The target is a transcriptional antiterminator from Gammaproteobacteria.

Target sequence: MTNNYQPIDCSAHDILLEVATFQRTVEIVFRDEAGQIQAFHDRIRDVFTRAGEEFLLLGRGQLIRLDHLILVDGKPVTQGGKVSA

Starting nanobody sequence: QVQLVESGGALVQPGGSLRLSCAASGFTYTGLTDSWYRQAPGKEREWVAAISYGGGDTSYEDSVKGRFTISRDDARNTVYLQMNSLKPEDTAVYYCARTDFDENVVYAYWGQGTQVTVSS

Modelled complex:
């Protein structure tokens, strides 16, 4: 099974950078390696690129590839996340 | 029709207490989390507290820890925020939010907010 990295939109990237810059604890919803949806409340320590893929480092030390993120701070990061009125 | 409705916001004196309610209706899903956020004038909306569905895990932003308590009443599908030892810096519009999923899509739902004002 190929594992294709899909870059996130610039507006979604701005959400991550704002949260990281101000070291806010927020809800981070993502799909883990087993395919399960997880929700943590944590800060973002860093956002970085490695070998053409972007990663998010949580305060707890966990790495999440950005295209596995769903919602951050109640805002969509990928197509798997929606904000309903 | 999915709906979150906050209530309980009021004007209180410093040191006072309030209990906010968030009544949820129209949901047929198992929730992922319920949360409270707040937004003061001229500031970004910030997370305050969260409670996980079914597990009872709670978490709080540092400035409210020990003063605020989030809870839920599953029978009434209602989330509460008990706010004690209120300070002027707690003045904000408080929003409840629900993160839920249907099949493979994760939804964030927001209420319209309730005003809390702490001043003498």
């Amino acid at each position: 099974m190929t594992n294709n990295y899909q870059p996130i939109d610039c507006s979604a990237h701005d959400i991550l950078l704002e949260v990281a810059t101000f070291q806010r604890t927020v809800e981070i919803v993502f799909r883990d390696e087993a395919g399960q949806i997880q929700a943590f409340h944590d800060r973002i320590r860093d956002v970085f690129t490695r070998a053409g893929e972007e990663f998010l480092l949580l305060g707890r030390g966990q790495l999440i590839r950005l295209d596995h993120l769903i919602l951050v701070d109640g805002k969509p990061v990928t197509q798997g996340g929606k904000v309903s009125a | 029709q999915v709906q979150l409705v906050e209530s309980g916001g009021a004007l209180v004196q410093p040191g006072g207490s309030l209990r906010l309610s968030c009544a949820a209706s129209g949901f047929t899903y198992t929730g992922l989390t319920d949360s409270w956020y707040r937004q003061a004038p001229g500031k970004e909306r910030e997370w305050v507290a969260a409670i996980s569905y079914g597990g009872g895990d709670t978490s709080y932003e540092d400035s409210v820890k020990g003063r605020f308590t989030i809870s839920r009443d599953d029978a009434r599908n209602t989330v509460y925020l008990q706010m004690n030892s209120l300070k002027p810096e707690d003045t904000a519009v408080y929003y409840c939010a629900r993160t839920d999923f249907d099949e493979n899509v994760v939804y964030a739902y927001w209420g319209q907010g309730t005003q809390v004002t702490v001043s003498s």

All structures and binding outcomes here are computed predictions, not measurements.

## Candidate 1: D57S+A108S

The binder's Asp57, in CDR2, has no stable contact, while Ala108, in CDR3, makes backbone hydrogen bonds with target Lys82 and Ser84. With serine at both positions, the candidate underperforms the starting design in silico. Ser57 finds no partner, Ser108 keeps the backbone bonds, and binder Glu44 gains a salt bridge to target Arg24. These contacts do not explain the decline.

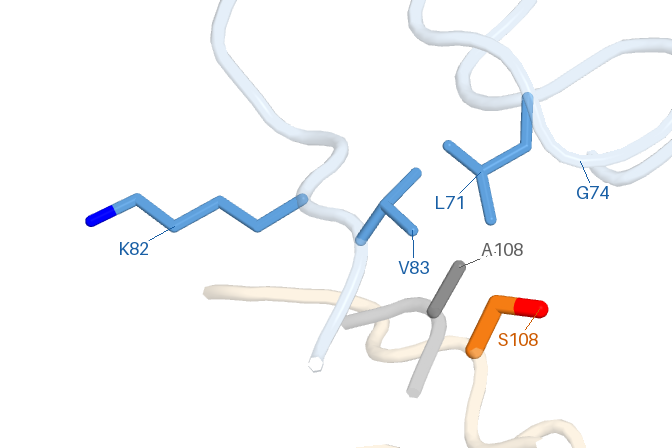
A108S beside target Leu71, Gly74, Lys82 and Val83, with the old side chain gray, the new one orange and target residues blue. In every panel, a dashed line is a polar contact in that particular model; the description keeps to bonds found in a majority of the models.

## Candidate 2: L32S

Leu32, in the binder's CDR1, rests against target Ala39. Replacing it with serine is expected to hurt, so leucine stays. Ser32 holds no lasting contact, probably because it is too short and polar to cover this nonpolar spot.

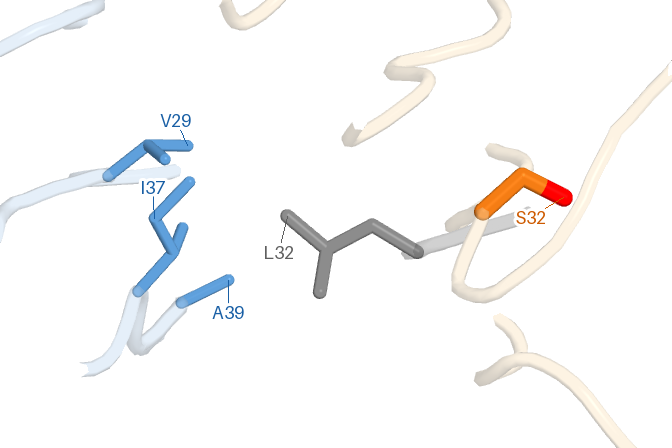
L32S with target Val29, Ile37 and Ala39.

## Candidate 3: Y109Q

Glutamine replaces the binder's CDR3 Tyr109, which lies against target Ser84. The prediction is essentially unchanged, and the replacement is not kept. Gln109 also meets Ser84, suggesting that this contact does not need an aromatic ring.

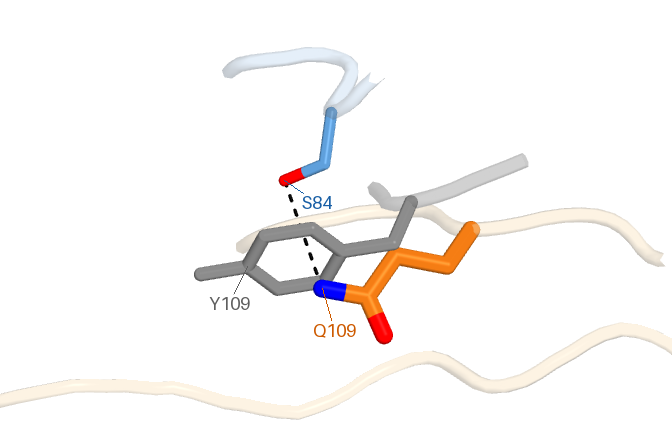
Y109Q next to target Ser84.

## Candidate 4: T33R

The binder's Thr33, in CDR1, hydrogen-bonds to Glu27 on a target strand. Arginine here underperforms in silico and is dropped. The model cannot place it reliably, so its contacts are unknown. Although its charge complements glutamate, arginine may be too long for a space that suits threonine.

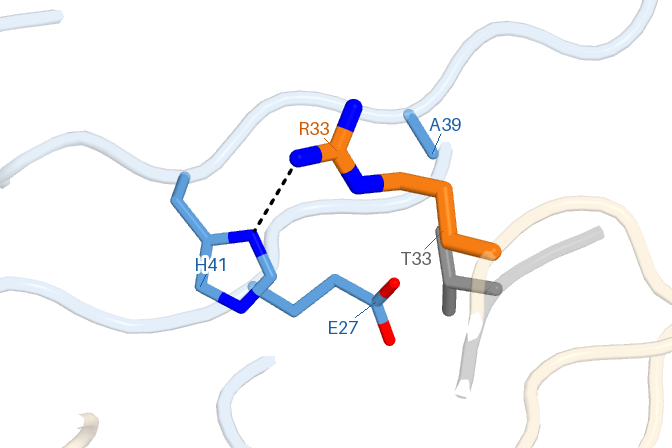
T33R with target Glu27, Ala39 and His41.

## Candidate 5: Y107R

Tyr107, in the binder's CDR3, leans on target Lys82. The arginine candidate comes out level with the starting design, which remains the best design so far. Arg107 only grazes target Leu71 and Ser84, so the tyrosine's contact with Lys82 seems to contribute little.

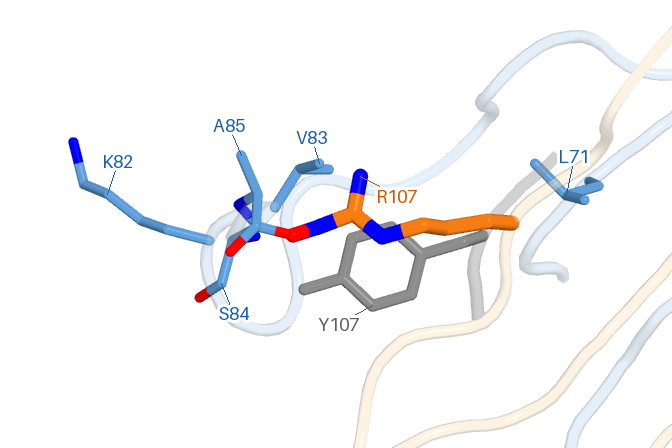
Y107R among target Leu71, Lys82, Val83, Ser84 and Ala85.

## Candidate 6: L32F+T33H

Aromatic rings replace two CDR1 neighbors: Leu32, which touches target Ala39, and Thr33, which bonds to target Glu27. The pair is expected to hurt severely and is discarded. Neither new residue has a dependable modeled position. Crowding against the target strand is plausible, but the effects of the two replacements cannot be separated.

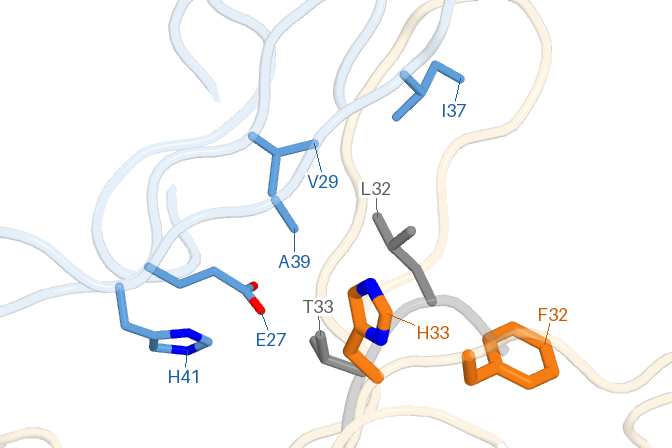
L32F+T33H laid onto the earlier design's pose, with target Glu27, Val29, Ile37, Ala39 and His41.

## Candidate 7: N104W+A108V

In CDR3, Asn104 brushes target Arg31 and Gly80, and Ala108 bonds through its backbone to target Lys82 and Ser84. Enlarging both makes no clear difference in silico, so neither replacement is adopted. Trp104 remains as peripheral as asparagine. Val108 keeps the backbone bonds and adds nonpolar contact with target Leu71 and Val83, which brings no net gain in this pairing.

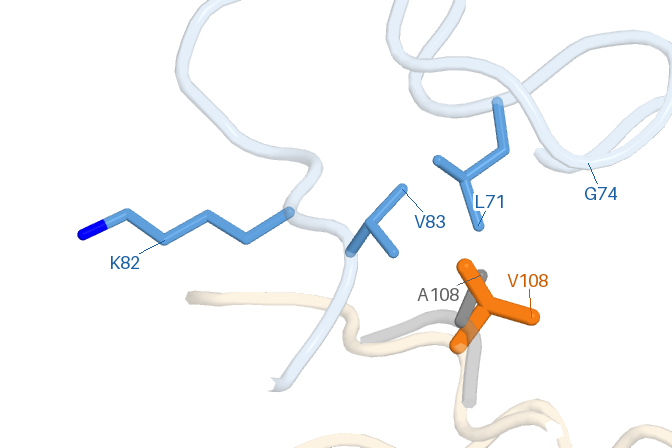
A108V with target Leu71, Gly74, Lys82 and Val83.

## Candidate 8: S35Q+A108I

The binder's Ser35, in CDR1, scarcely reaches target Glu27 and His41, while Ala108 offers only its backbone bonds. With glutamine and isoleucine in their places, the candidate outperforms the starting design in silico and becomes the best design so far.

Gln35 lies against Glu27 and hydrogen-bonds to both it and His41. Ile108 retains the backbone pairing and fits against target Leu71, Gly74 and Val83, a nonpolar patch suited to a branched hydrocarbon side chain. Either replacement, or both, could account for the gain.

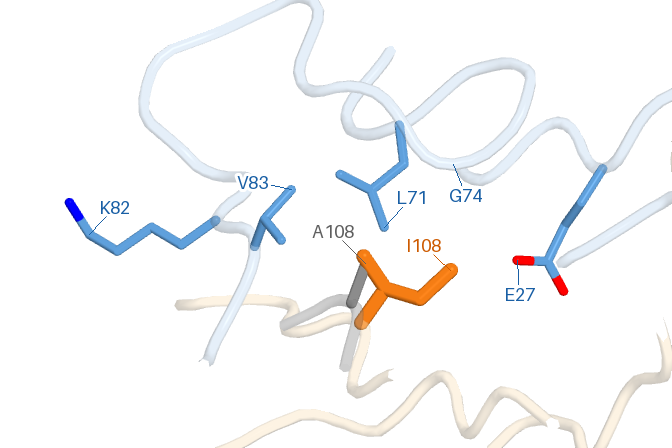
A108I with target Glu27, Leu71, Gly74, Lys82 and Val83.

## Candidate 9: Y107R+Y109L

Two CDR3 tyrosines are replaced: Tyr107, against target Lys82, and Tyr109, against target Ser84. This combination is expected to hurt and is not carried forward. Arg107 merely skims target Leu71, Lys82 and Ser84, and Leu109 hardly reaches Ser84. Each tyrosine was replaceable alone earlier, so loosening both may be the problem, though leucine at 109 is untested by itself.

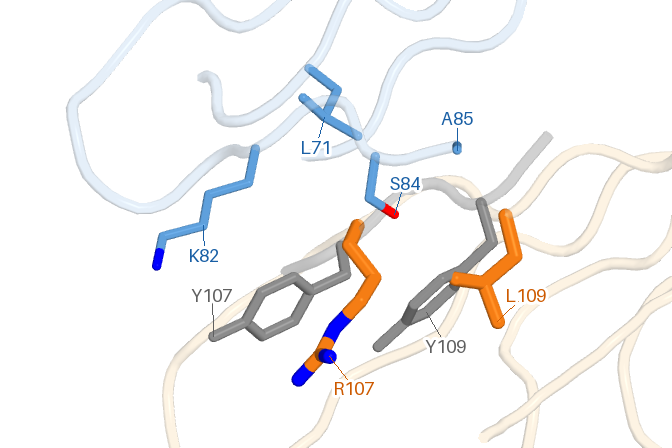
Y107R+Y109L with target Leu71, Lys82, Ser84 and Ala85.

## Candidate 10: Q35L+I108T

Binder Gln35 hydrogen-bonds to target Glu27 and His41, and binder Ile108 covers target Leu71, Gly74 and Val83. With leucine and threonine there, the candidate underperforms by a wide margin in silico and is dropped. Leu35 still touches Glu27, but its side chain cannot hydrogen-bond. Thr108 keeps the backbone bonds and Gly74 while losing Leu71 and Val83. Both the polar and the nonpolar losses may contribute.

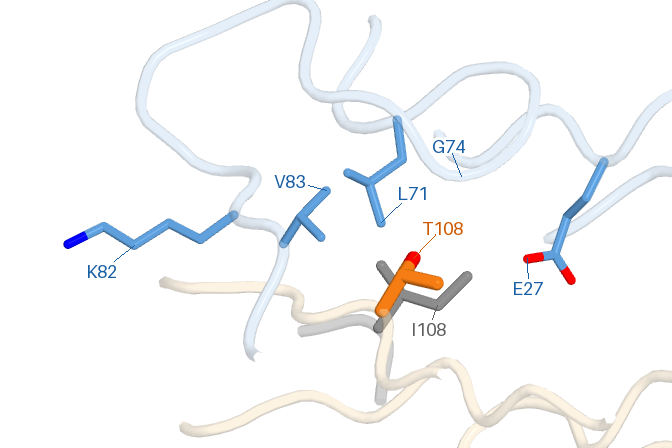
I108T with target Glu27, Leu71, Gly74, Lys82 and Val83.

## Candidate 11: S52L

Ser52, in the binder's CDR2, has no consistent partner on the target. Leucine here is expected to help, and it joins the best design so far. Leu52 makes only glancing contact with target His41. It may add a little nonpolar cover at the interface's edge, but so light a touch does not fully explain the gain.

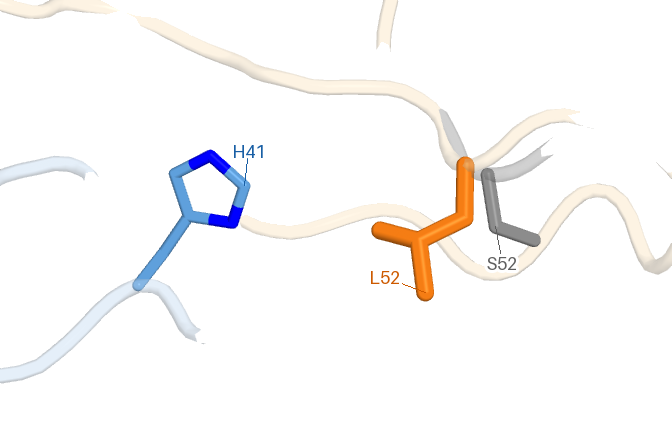
S52L near target His41.

## Candidate 12: Q35S

In the best design so far, binder Gln35 still touches and hydrogen-bonds to target Glu27 but no longer bonds to His41. A candidate with the original serine restored outperforms it in silico and takes its place.

Ser35 now hydrogen-bonds to Glu27 as well. Binder Thr33 settles against Glu27 and binder Ser59 against His41, although binder Glu44 comes near the like-charged target Glu18. The smaller residue may let its neighbors sit closer. Glutamine is unnecessary with Leu52 present, which hints, without proof, that Ile108 mattered in candidate 8.

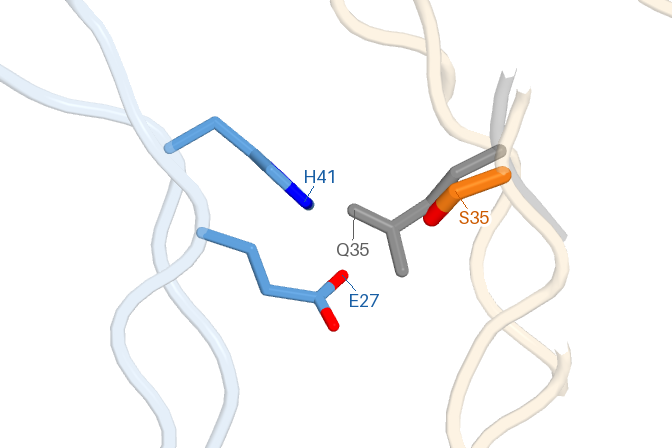
Q35S with target Glu27 and His41.

## Candidate 13: E103A

The binder's Glu103, in CDR3, lightly brushes target Arg31. Trimming it to alanine is predicted to be neutral, and glutamate stays. Ala103 has no steady contact, which suggests that the opposite charges were adding little.

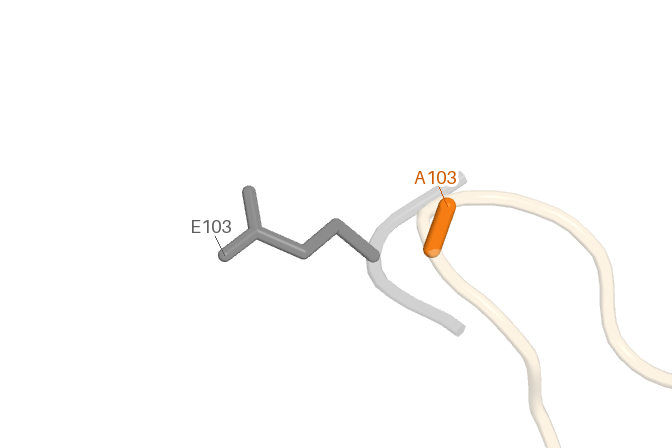
E103A, with no target residue close enough to be drawn.

## Candidate 14: L52R+Y107R

Arginine replaces both binder Leu52, which now grazes target Ala39 and His41, and binder Tyr107, which rests on target Lys82. The candidate underperforms heavily in silico and is set aside.

Arg52 hydrogen-bonds to the Ala39 backbone and meets target Phe40, while Arg107 hardly reaches Lys82. The binder shifts: its Thr99 gains packing with target Glu27, but its Thr33 loses that packing and its Leu32 leaves target Val29. Since Y107R alone was neutral earlier, Arg52 may be the disruptive change, though it is not isolated.

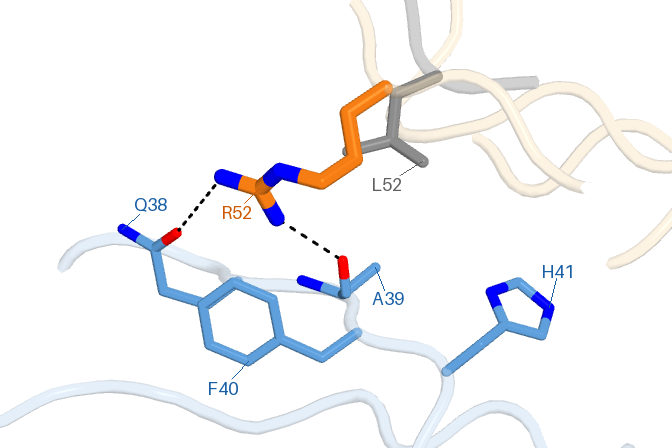
L52R with target Gln38, Ala39, Phe40 and His41.

## Candidate 15: L52S+V106Y

Binder Leu52, at the fringe of target Ala39 and His41, returns to serine. Tyrosine replaces CDR3 Val106, which nestles among target Val29, Ile37, Ile70 and Leu71 and pairs its backbone with Gly80 and Lys82. Together the replacements are expected to hurt greatly, and neither is kept.

Ser52 loses touch with the target, and the binder moves. Tyr106 hydrogen-bonds to target Glu27 and lies against Glu27, Val29, Leu71 and Gly74, its backbone now pairing with Lys82 and Ser84. The ring is probably too large for valine's hydrophobic pocket, and undoing S52L may add to the cost.

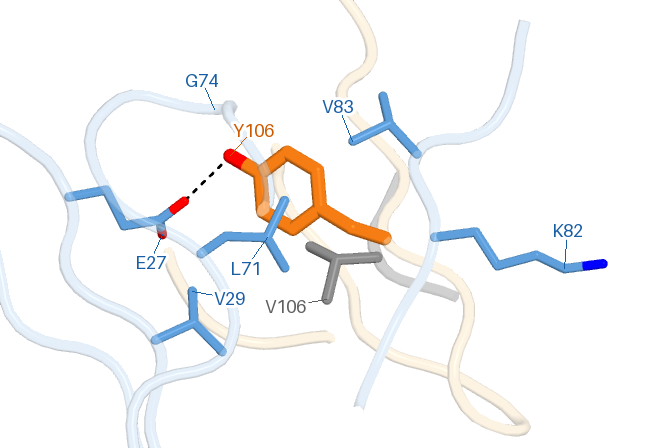
V106Y with the old binder laid onto the new pose, showing target Glu27, Val29, Leu71, Gly74, Lys82 and Val83.

## Candidate 16: L32H

Binder Leu32 now contacts both Val29 and Ala39 of the target. Histidine in its place underperforms in silico, so leucine is retained. His32 finds no stable partner, and binder Thr33 loses its packing with target Glu27, though binder Tyr107 gains contact with target Ser84. As with serine, a more polar residue appears poorly matched to this nonpolar surface.

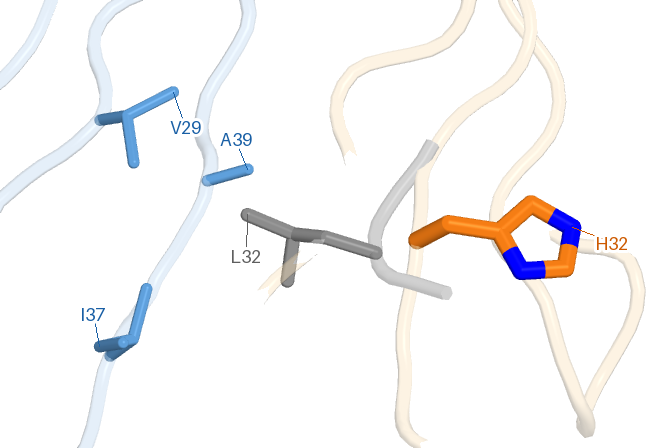
L32H with target Val29, Ile37 and Ala39.

## Candidate 17: F101V+Y107V

Valines replace two CDR3 aromatics: Phe101, against target Ile37, and Tyr107, against target Lys82. This candidate outperforms the best design so far in silico, and both replacements are kept.

Val101 preserves the Ile37 contact, Val107 lies against target Ser84, and the binder's framework Glu46 gains contact with target Arg24. Valine favors extended backbones, so at 107 it may support the strand pairing on either side. Neither replacement can be credited alone.

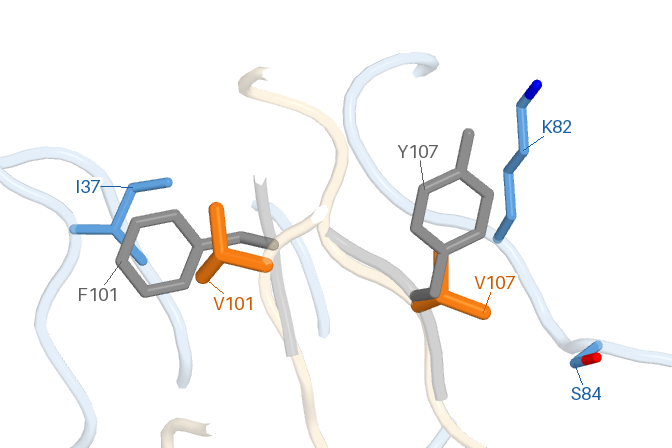
F101V+Y107V with target Ile37, Lys82 and Ser84.

## The resulting design

Candidate 17 is the best overall. It carries S52L+F101V+Y107V+A108I, far outperforms the starting design in silico, and has a confidently predicted interface.

Final sequence: QVQLVESGGALVQPGGSLRLSCAASGFTYTGLTDSWYRQAPGKEREWVAAILYGGGDTSYEDSVKGRFTISRDDARNTVYLQMNSLKPEDTAVYYCARTDVDENVVVIYWGQGTQVTVSS

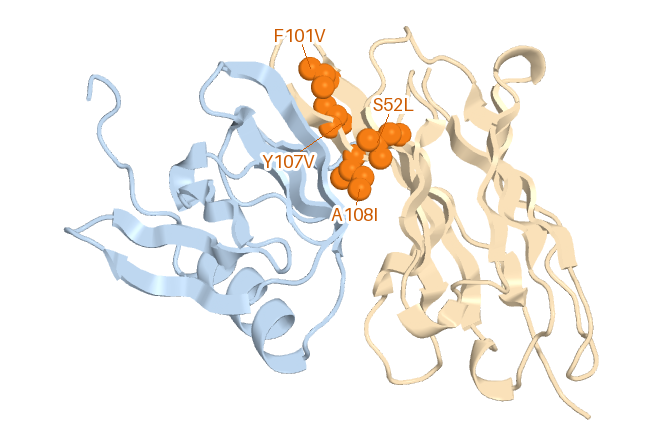
The final complex, with the target pale blue, the binder pale orange and side chains that differ from the start as orange spheres.

## What this target wants

The predictions favor a CDR3 that pairs like a strand with target Gly80, Lys82 and Ser84, through the backbones of binder positions 106 and 108. Branched nonpolar side chains suit both: Val106 among target Val29, Ile37, Ile70 and Leu71, and Ile108 over target Leu71, Gly74 and Val83. Valines serve well together at binder positions 101 and 107, position 109 tolerates glutamine, and 103 and 104 appear peripheral.

Around target Glu27, the models prefer small hydroxyl-bearing residues, namely binder Thr33, Ser35 and Thr99. They favor leucine at binder position 32, against target Val29 and Ala39, and at 52, near target His41. Binder Trp47, Ala50 and Ser59 also contact that histidine, but no replacements test them.

The predictions argue against polar residues at binder position 32 and bulky ones at 33. Paired replacements also caution, less directly, against arginine at 52, a large ring at 106, serine or threonine at 108, and loosening 107 and 109 together. New hydrogen bonds are not expected to compensate for shifting the binder off its nonpolar contacts.